Q: How can a nanobody grip a patch that mixes greasy side chains, exposed backbone and a few charges? It has to cover the nonpolar surface while giving buried polar groups a replacement for the water they lose. The target is a D-serine deaminase-like pyridoxal phosphate-dependent protein from Rhizobiaceae, possibly just one domain of it.

Target: MTRKRELSSPTPAETFVPAVSFTGYPDGKTPVQFIAGVESAPVSAEFAQLMREKGLVSTPEGDL

Starting nanobody: QVQLQESGGGLVQAGGSLRLSCAASERISSNYLMGWFRQGPGKEREFAAAIYWRNGITYYADSVKGRFTISRDNDKNTVYLQMNSLKPDDTAVYYCAADKVDKSAFSDNSRMYDYWGQGTQVTVSS

Predicted complex (target, then binder):
């Protein structure tokens, strides 16, 4: 059995596609430019989830 | 439930200064992010400055760095924006915003903020 079963939880490093361009500080210190429509560099799952909750992440299927 | 009230806007000549105030209706906890945004004629609302209440760490848009200073007064539940060396391009409605954030992550986008004031007009004449 070589296949690992993963939980549906986010991985430790996560990307997203921004809905709008913005400057984020994923660690609270270092500015990172996020460009609308361009997949981000890996960020923490907590940062990515916060951006999703605030509507800063493009969704493939419309609404929240 | 936070209500925000801006004050201090007005008409000022280029090169002048204004200080905006934003009073919060209830106790601001250490987990609040407070910000100032502005929307000029024919422009999108844009970030100007923000401060984390807990540690006082500040963020500024490049267009205002060195001219604007955000600060807070814990006793008065008030955030300030000191605006110096004002230019006609600073003409805008200035909005105070607040969000309860339980971590240090920051974004300069207005969608970060759940609570907004009504805005105060700043007009800088040439």
């Amino acid at each position: 059995m070589t296949r690992k079963r993963e939980l549906s939880s986010p991985t430790p490093a996560e990307t997203f596609v921004p809905a709008v361009s913005f400057t984020g500080y994923p660690d609270g210190k270092t500015p990172v430019q996020f460009i609308a429509g361009v997949e981000s560099a890996p960020v923490s799952a907590e940062f990515a989830q916060l951006m999703r909750e605030k509507g800063l992440v493009s969704t493939p299927e419309g609404d929240l | 439930q936070v209500q925000l009230q801006e004050s201090g806007g007005g008409l000022v000549q280029a090169g002048g200064s204004l200080r905006l105030s934003c009073a919060a209706s209830e106790r601001i906890s250490s987990n609040y992010l407070m910000g100032w945004f502005r929307q000029g004629p024919g422009k999108e609302r844009e970030f100007a400055a923000a401060i984390y209440w807990r540690n006082g760490i500040t963020y500024y848009a490049d267009s205002v760095k060195g001219r604007f200073t955000i600060s807070r007064d814990n006793d008065k539940n008030t955030v300030y924006l000191q605006m110096n060396s004002l230019k006609p391009d600073d003409t805008a409605v200035y909005y105070c915003a607040a969000d309860k954030v339980d971590k240090s992550a920051f974004s300069d986008n207005s969608r970060m903020y759940d609570y907004w004031g009504q805005g105060t007009q700043v007009t800088v004449s040439s």

A: The nanobody relies mostly on its CDR3 loop, with help from CDR2. Numbering is sequential along each chain and follows no antibody scheme. All structures and binding changes here come from computation, with nothing measured.

Q: With the starting design as the reference, what do D108L and N109M do?

A: In CDR3, Asp108 lies against target Thr23 and hydrogen bonds to its backbone, while Asn109 touches target Leu56. The mutant ranks lower, so the reference stays. It has no reliable pose, though leucine's inability to form side-chain hydrogen bonds may contribute.

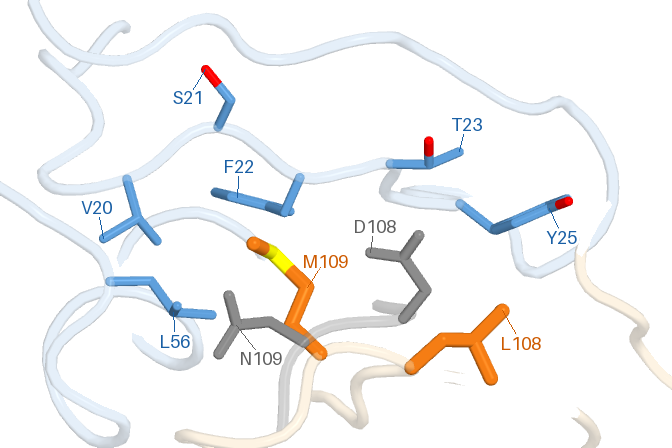
D108L and N109M overlaid on the reference pose, with old side chains gray, new ones orange, and target residues including Thr23 and Leu56 blue. The close-ups each come from a single predicted structure, whose polar contacts are dashed; a bond that most other predictions lack is treated as absent in the text.

Q: What about K103F with N109D?

A: Lys103 in CDR3 rests on Glu46 and Leu50 of the target's helix, and binder Asn109 meets target Leu56. This pair is predicted to bind more weakly and is dropped. Its placement is uncertain, but it may suffer from losing a positive charge near a glutamate and adding a negative one beside a leucine.

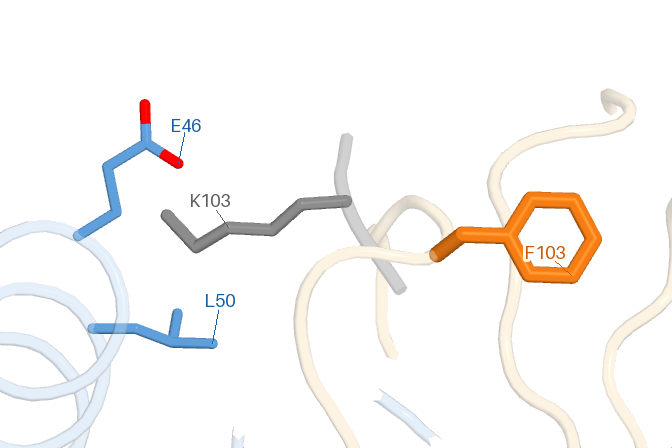
K103F overlaid on the reference pose, beside target Glu46 and Leu50.

Q: And two glycines, A105G and N109G?

A: CDR3's Ala105 and Asn109 touch target Phe47 and Leu56, respectively. The change is computed to be unfavorable and is not kept. No dependable pose emerges. Glycines remove packing surface and loosen a loop, and either effect could matter.

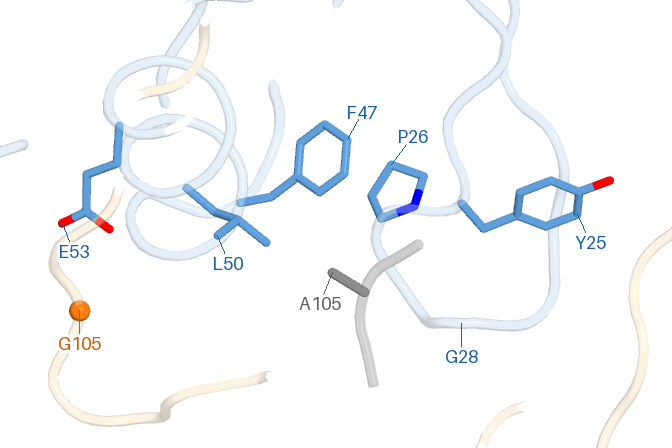
A105G overlaid on the reference pose, near target Pro26, Phe47 and Leu50.

Q: How do Y59H and R111F fare?

A: Tyr59 in CDR2 touches target Tyr25 and Gly28, hydrogen bonding to the glycine's backbone. Arg111 in CDR3 bonds to the target's Gly55 backbone and leans on its Leu56. The substitutions are expected to reduce affinity, leaving the reference unchanged. The new contacts are unclear, but phenylalanine cannot supply arginine's hydrogen bond, and histidine may be too short to supply tyrosine's.

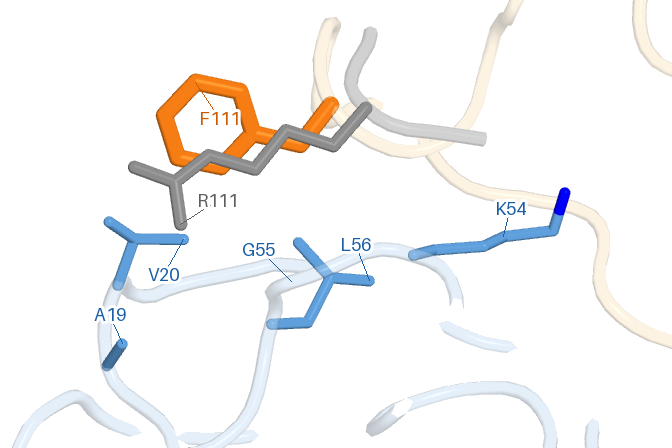
R111F with target Lys54, Gly55 and Leu56.

Q: What happens with Y52R and N109H?

A: Tyr52 in CDR2 has no lasting target contact, and binder Asn109 touches only target Leu56. The mutant ranks higher and becomes the reference. Its His109 reaches target Val20 and Phe22 as well as Leu56, while its Arg52 finds no steady partner. Binder Ala105 gains target Pro26, binder Met112 gains target Leu50 and Leu56, and binder Lys103 lets go of Leu50. The histidine ring plausibly covers this nonpolar patch better, though neither substitution is tested alone.

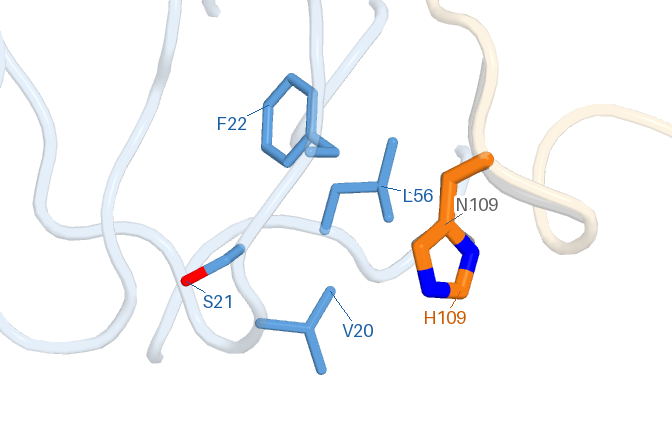
N109H among target Val20, Ser21, Phe22 and Leu56.

Q: From there, what do A105E and H109F do?

A: Binder Ala105 sits on target Pro26 and Phe47, and binder His109 on target Val20, Phe22 and Leu56. Predicted binding is much weaker, so both stay as they are. Without a trustworthy pose the cause is uncertain. Glutamate may bring charge into a tight nonpolar spot, and phenylalanine is larger than histidine and lacks its polar nitrogens.

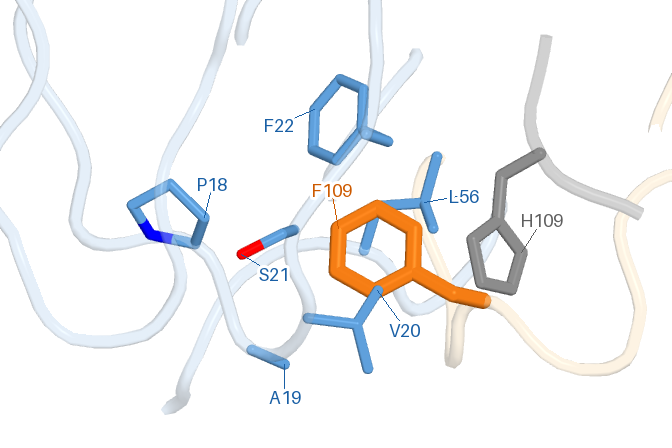
H109F overlaid on the reference pose, near target Val20, Phe22 and Leu56.

Q: What about D108Y with M112V?

A: Binder Asp108 bonds to target Thr23. Met112 in CDR3 touches target Leu50, Met51, Lys54 and Leu56, and its backbone hydrogen bonds to that lysine. This mutant ranks far lower and is set aside. It cannot be placed reliably, but tyrosine's bulk or valine's branching next to the backbone could distort the loop.

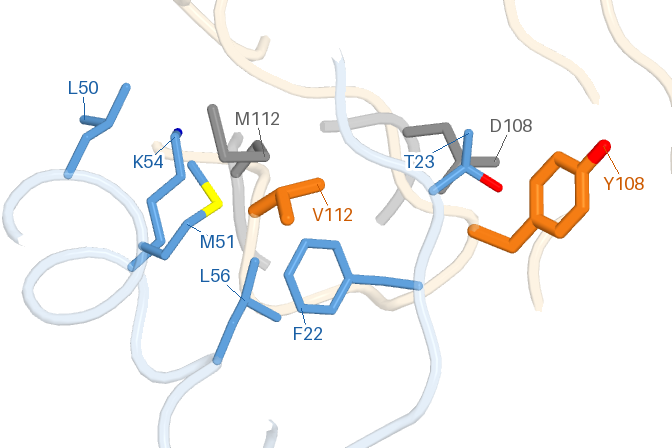
M112V and D108Y with target Thr23, Leu50, Met51 and Lys54.

Q: And Y59H together with D108H?

A: Binder Tyr59 holds target Tyr25 and Gly28, and binder Asp108 holds target Thr23. The pair is computed to be strongly unfavorable, and the reference stands. Binder His108 keeps the backbone pairing with Thr23 and adds packing and a hydrogen bond to target Tyr25. However, binder His59 has no steady contact, and binder Met112 loses target Leu50. Losing the CDR2 anchor is a likely cause, consistent with the earlier Y59H mutant.

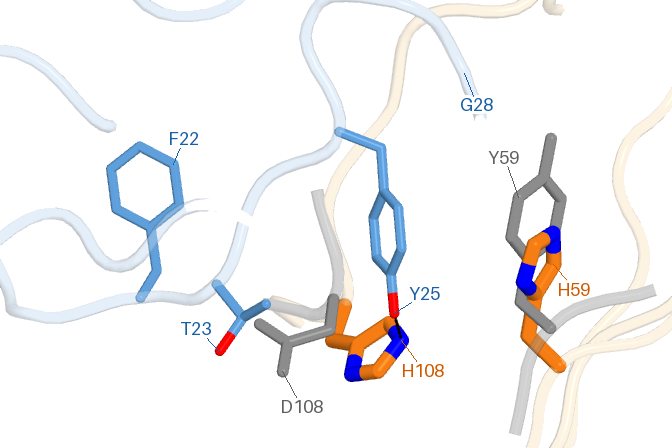
D108H and Y59H with target Phe22, Thr23, Tyr25 and Gly28.

Q: What comes of V101N and D108E?

A: Val101 in CDR3 has no consistent target partner, while binder Asp108 sits on target Thr23. This mutant is predicted to bind more tightly and takes over as the reference. Its Glu108 keeps the backbone pairing and packing with Thr23, gives up aspartate's additional bond there, and both touches and hydrogen bonds to target Tyr25. Binder Asn101 makes no steady contact. Elsewhere, binder Lys103 regains target Leu50, and binder Met112 loses target Leu56. Glutamate's extra carbon may provide useful reach, although the two substitutions cannot be separated.

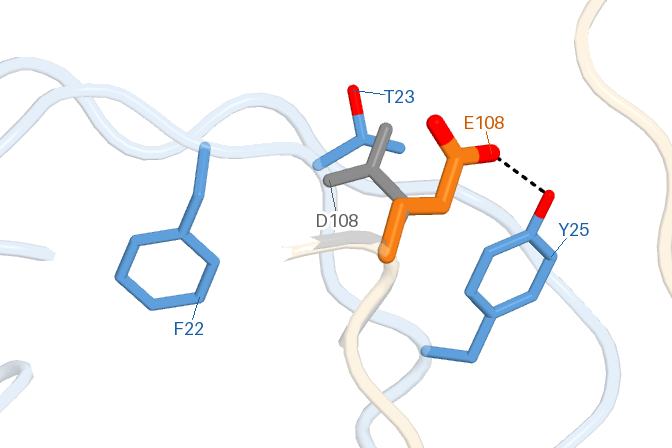
D108E beside target Phe22, Thr23 and Tyr25.

Q: How about F106R and D114S?

A: In CDR3, Phe106 lies against target Tyr25 and pairs with it backbone to backbone, while Asp114 forms a salt bridge to target Lys54. Replacing them is expected to reduce affinity sharply, so neither substitution is kept. The pose is unresolved, but losing both an aromatic contact and a charge pair could explain the drop.

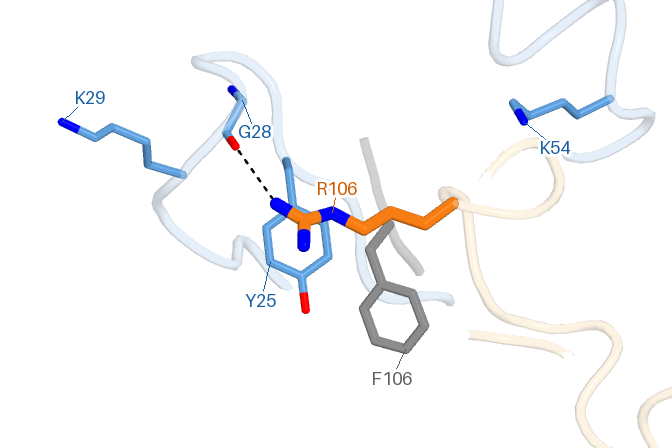
F106R with target Tyr25, Gly28, Lys29 and Lys54.

Q: What do K103R and D114L do?

A: Binder Lys103 touches target Leu50, and binder Asp114 pairs with target Lys54. The mutant ranks far lower and is discarded. Its Leu114 has no steady contact, and its Arg103 only grazes target Tyr25 and Gly28. The nanobody shifts, so that its Ser104 and Phe106 pair with the backbones of target Tyr25 and Thr23. Its Ala105 trades target Phe47 for Met51, and its Tyr59 loses the Tyr25 packing and Gly28 bond. The salt bridge may help hold the loop in register, though the arginine could also drive the shift.

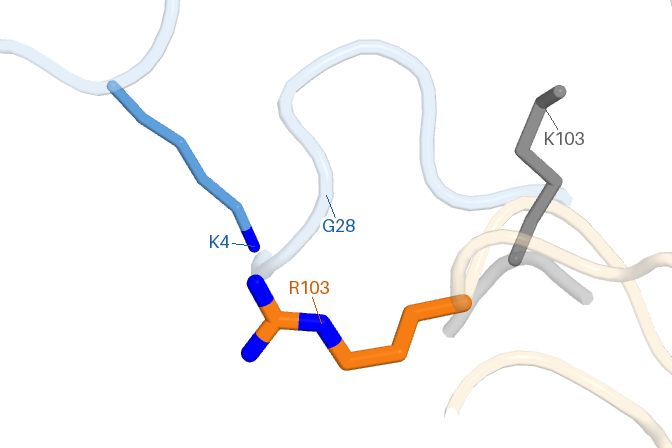
K103R with the old binder overlaid on the new pose, near target Lys4 and Gly28.

Q: And S104P with S107R?

A: In CDR3, Ser104 just brushes target Gly28, while Ser107 nestles against target Phe22 and Met51. The combination is computed to be highly unfavorable and goes no further. There is no clear pose. Arginine may be too large for that nonpolar space, and proline may restrict the loop's backbone.

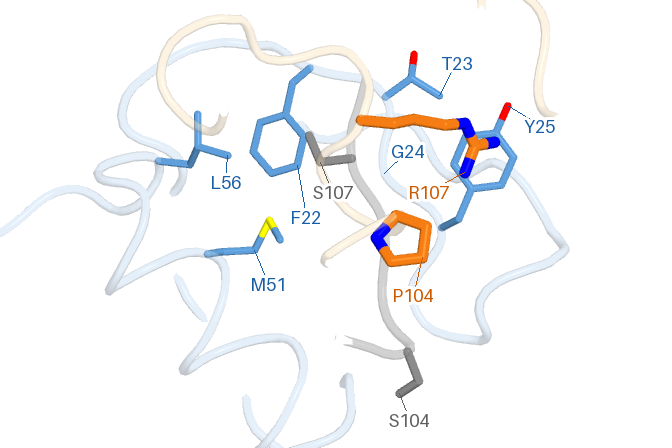
S107R and S104P overlaid on the reference pose, near target Phe22, Tyr25 and Met51.

Q: What about Y59R and S107N?

A: Binder Tyr59 contacts target Tyr25 and Gly28, and binder Ser107 contacts target Phe22 and Met51. Much weaker binding is predicted, so the reference holds. The new geometry is uncertain, but the CDR2 tyrosine is gone again, and even asparagine may crowd the serine's space.

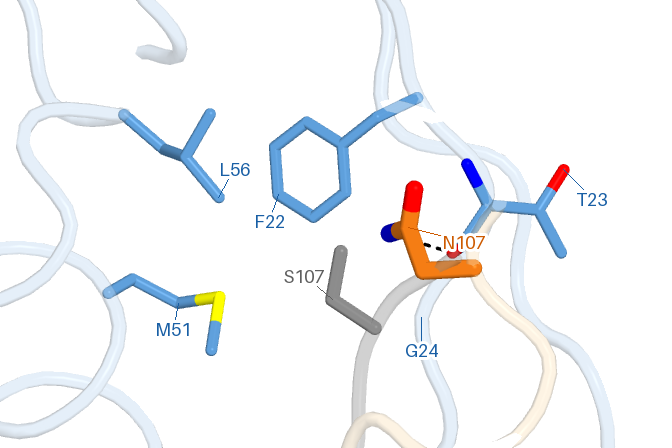
S107N with target Phe22, Thr23 and Met51.

Q: How do S107P and M112T compare with the reference?

A: Binder Ser107 meets target Phe22 and Met51, while binder Met112 lies across target Leu50, Met51 and Lys54. The mutant ranks far lower and is not carried forward. No reliable contacts can be read. Proline could disturb the backbone pairing on either side of it, and threonine branches near the backbone, as valine does.

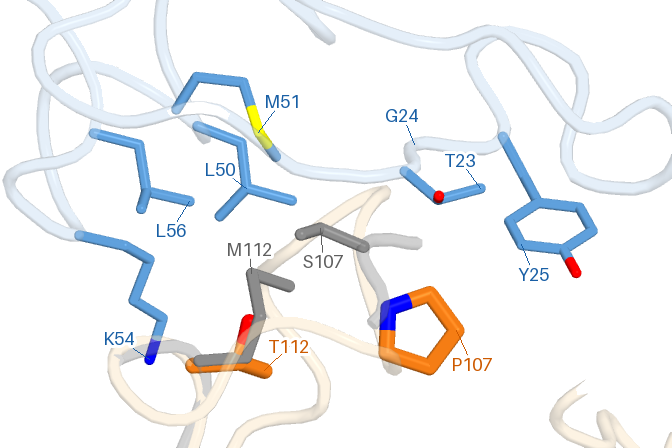
M112T and S107P overlaid on the reference pose, near target Thr23, Met51 and Lys54.

Q: What follows from D99K and M112L?

A: Asp99 in CDR3 forms a salt bridge with target Lys54, which also bonds to the backbone of binder Met112. Affinity is expected to fall greatly, and the reference is retained. The pose is uncertain, but reversing the charge beside that lysine probably turns attraction into repulsion. Leucine's share is unknown.

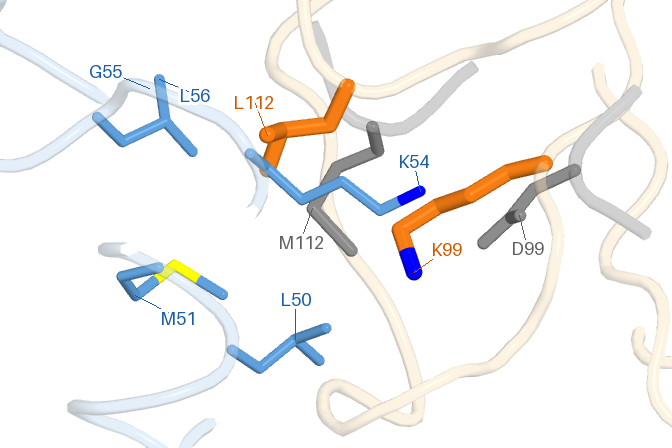
M112L and D99K overlaid on the reference pose, near target Leu50, Met51 and Lys54.

Q: And S104K with M112A?

A: Binder Ser104 lightly touches target Gly28, and binder Met112 covers target Leu50, Met51 and Lys54. The pair is expected to enhance affinity and becomes the reference. Binder Ala112 keeps only the packing and backbone bond with Lys54, and binder Lys104 skims target Asp27 and Gly28. Meanwhile, binder Asn101 gains target Leu50, and binder Lys103 gains target Glu46. Alanine may let the loop settle against the helix, and lysine may be drawn toward the aspartate, but neither effect is isolated.

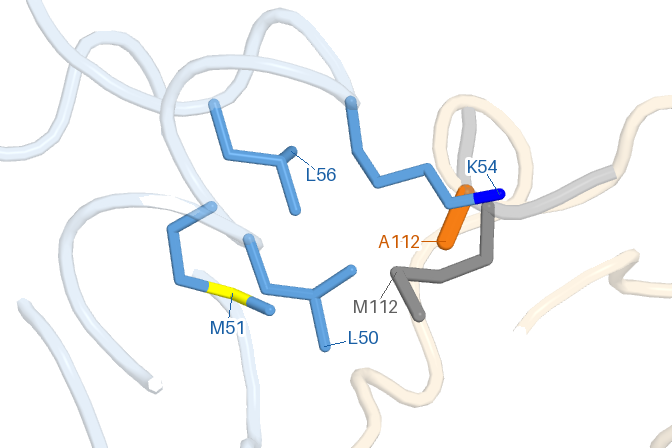
M112A with target Leu50, Met51, Lys54 and Leu56.

Q: Which design is best overall?

A: That one, carrying Y52R, V101N, S104K, D108E, N109H and M112A. It ranks far higher than the start, and its interface is predicted with confidence.

Final nanobody: QVQLQESGGGLVQAGGSLRLSCAASERISSNYLMGWFRQGPGKEREFAAAIRWRNGITYYADSVKGRFTISRDNDKNTVYLQMNSLKPDDTAVYYCAADKNDKKAFSEHSRAYDYWGQGTQVTVSS

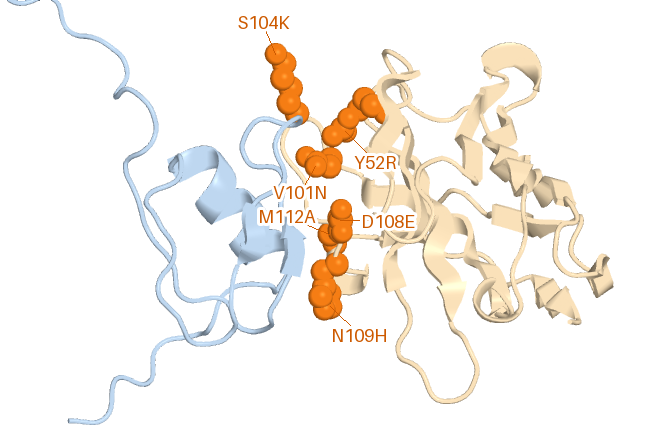
The final complex, with the target pale blue, the binder pale orange and side chains that differ from the start as orange spheres.

Q: So what does this target want from a binder?

A: The predictions favor a CDR3 whose backbone pairs with target Tyr25 and Thr23, using an aromatic residue at 106 and a glutamate at 108. They favor acids at binder positions 99 and 114 around target Lys54, and histidine at 109 over target Val20, Phe22 and Leu56. Binder Tyr59 and Arg111 add hydrogen bonds to the target's backbone, and binder Lys103 lies along the helix. Small side chains seem to suit binder positions 105, 107 and 112.

The predictions disfavor removing those acids or the CDR2 tyrosine, adding charge at 105, or putting bulk or proline at 107. Because every mutant changes two residues, each single-position preference remains an inference.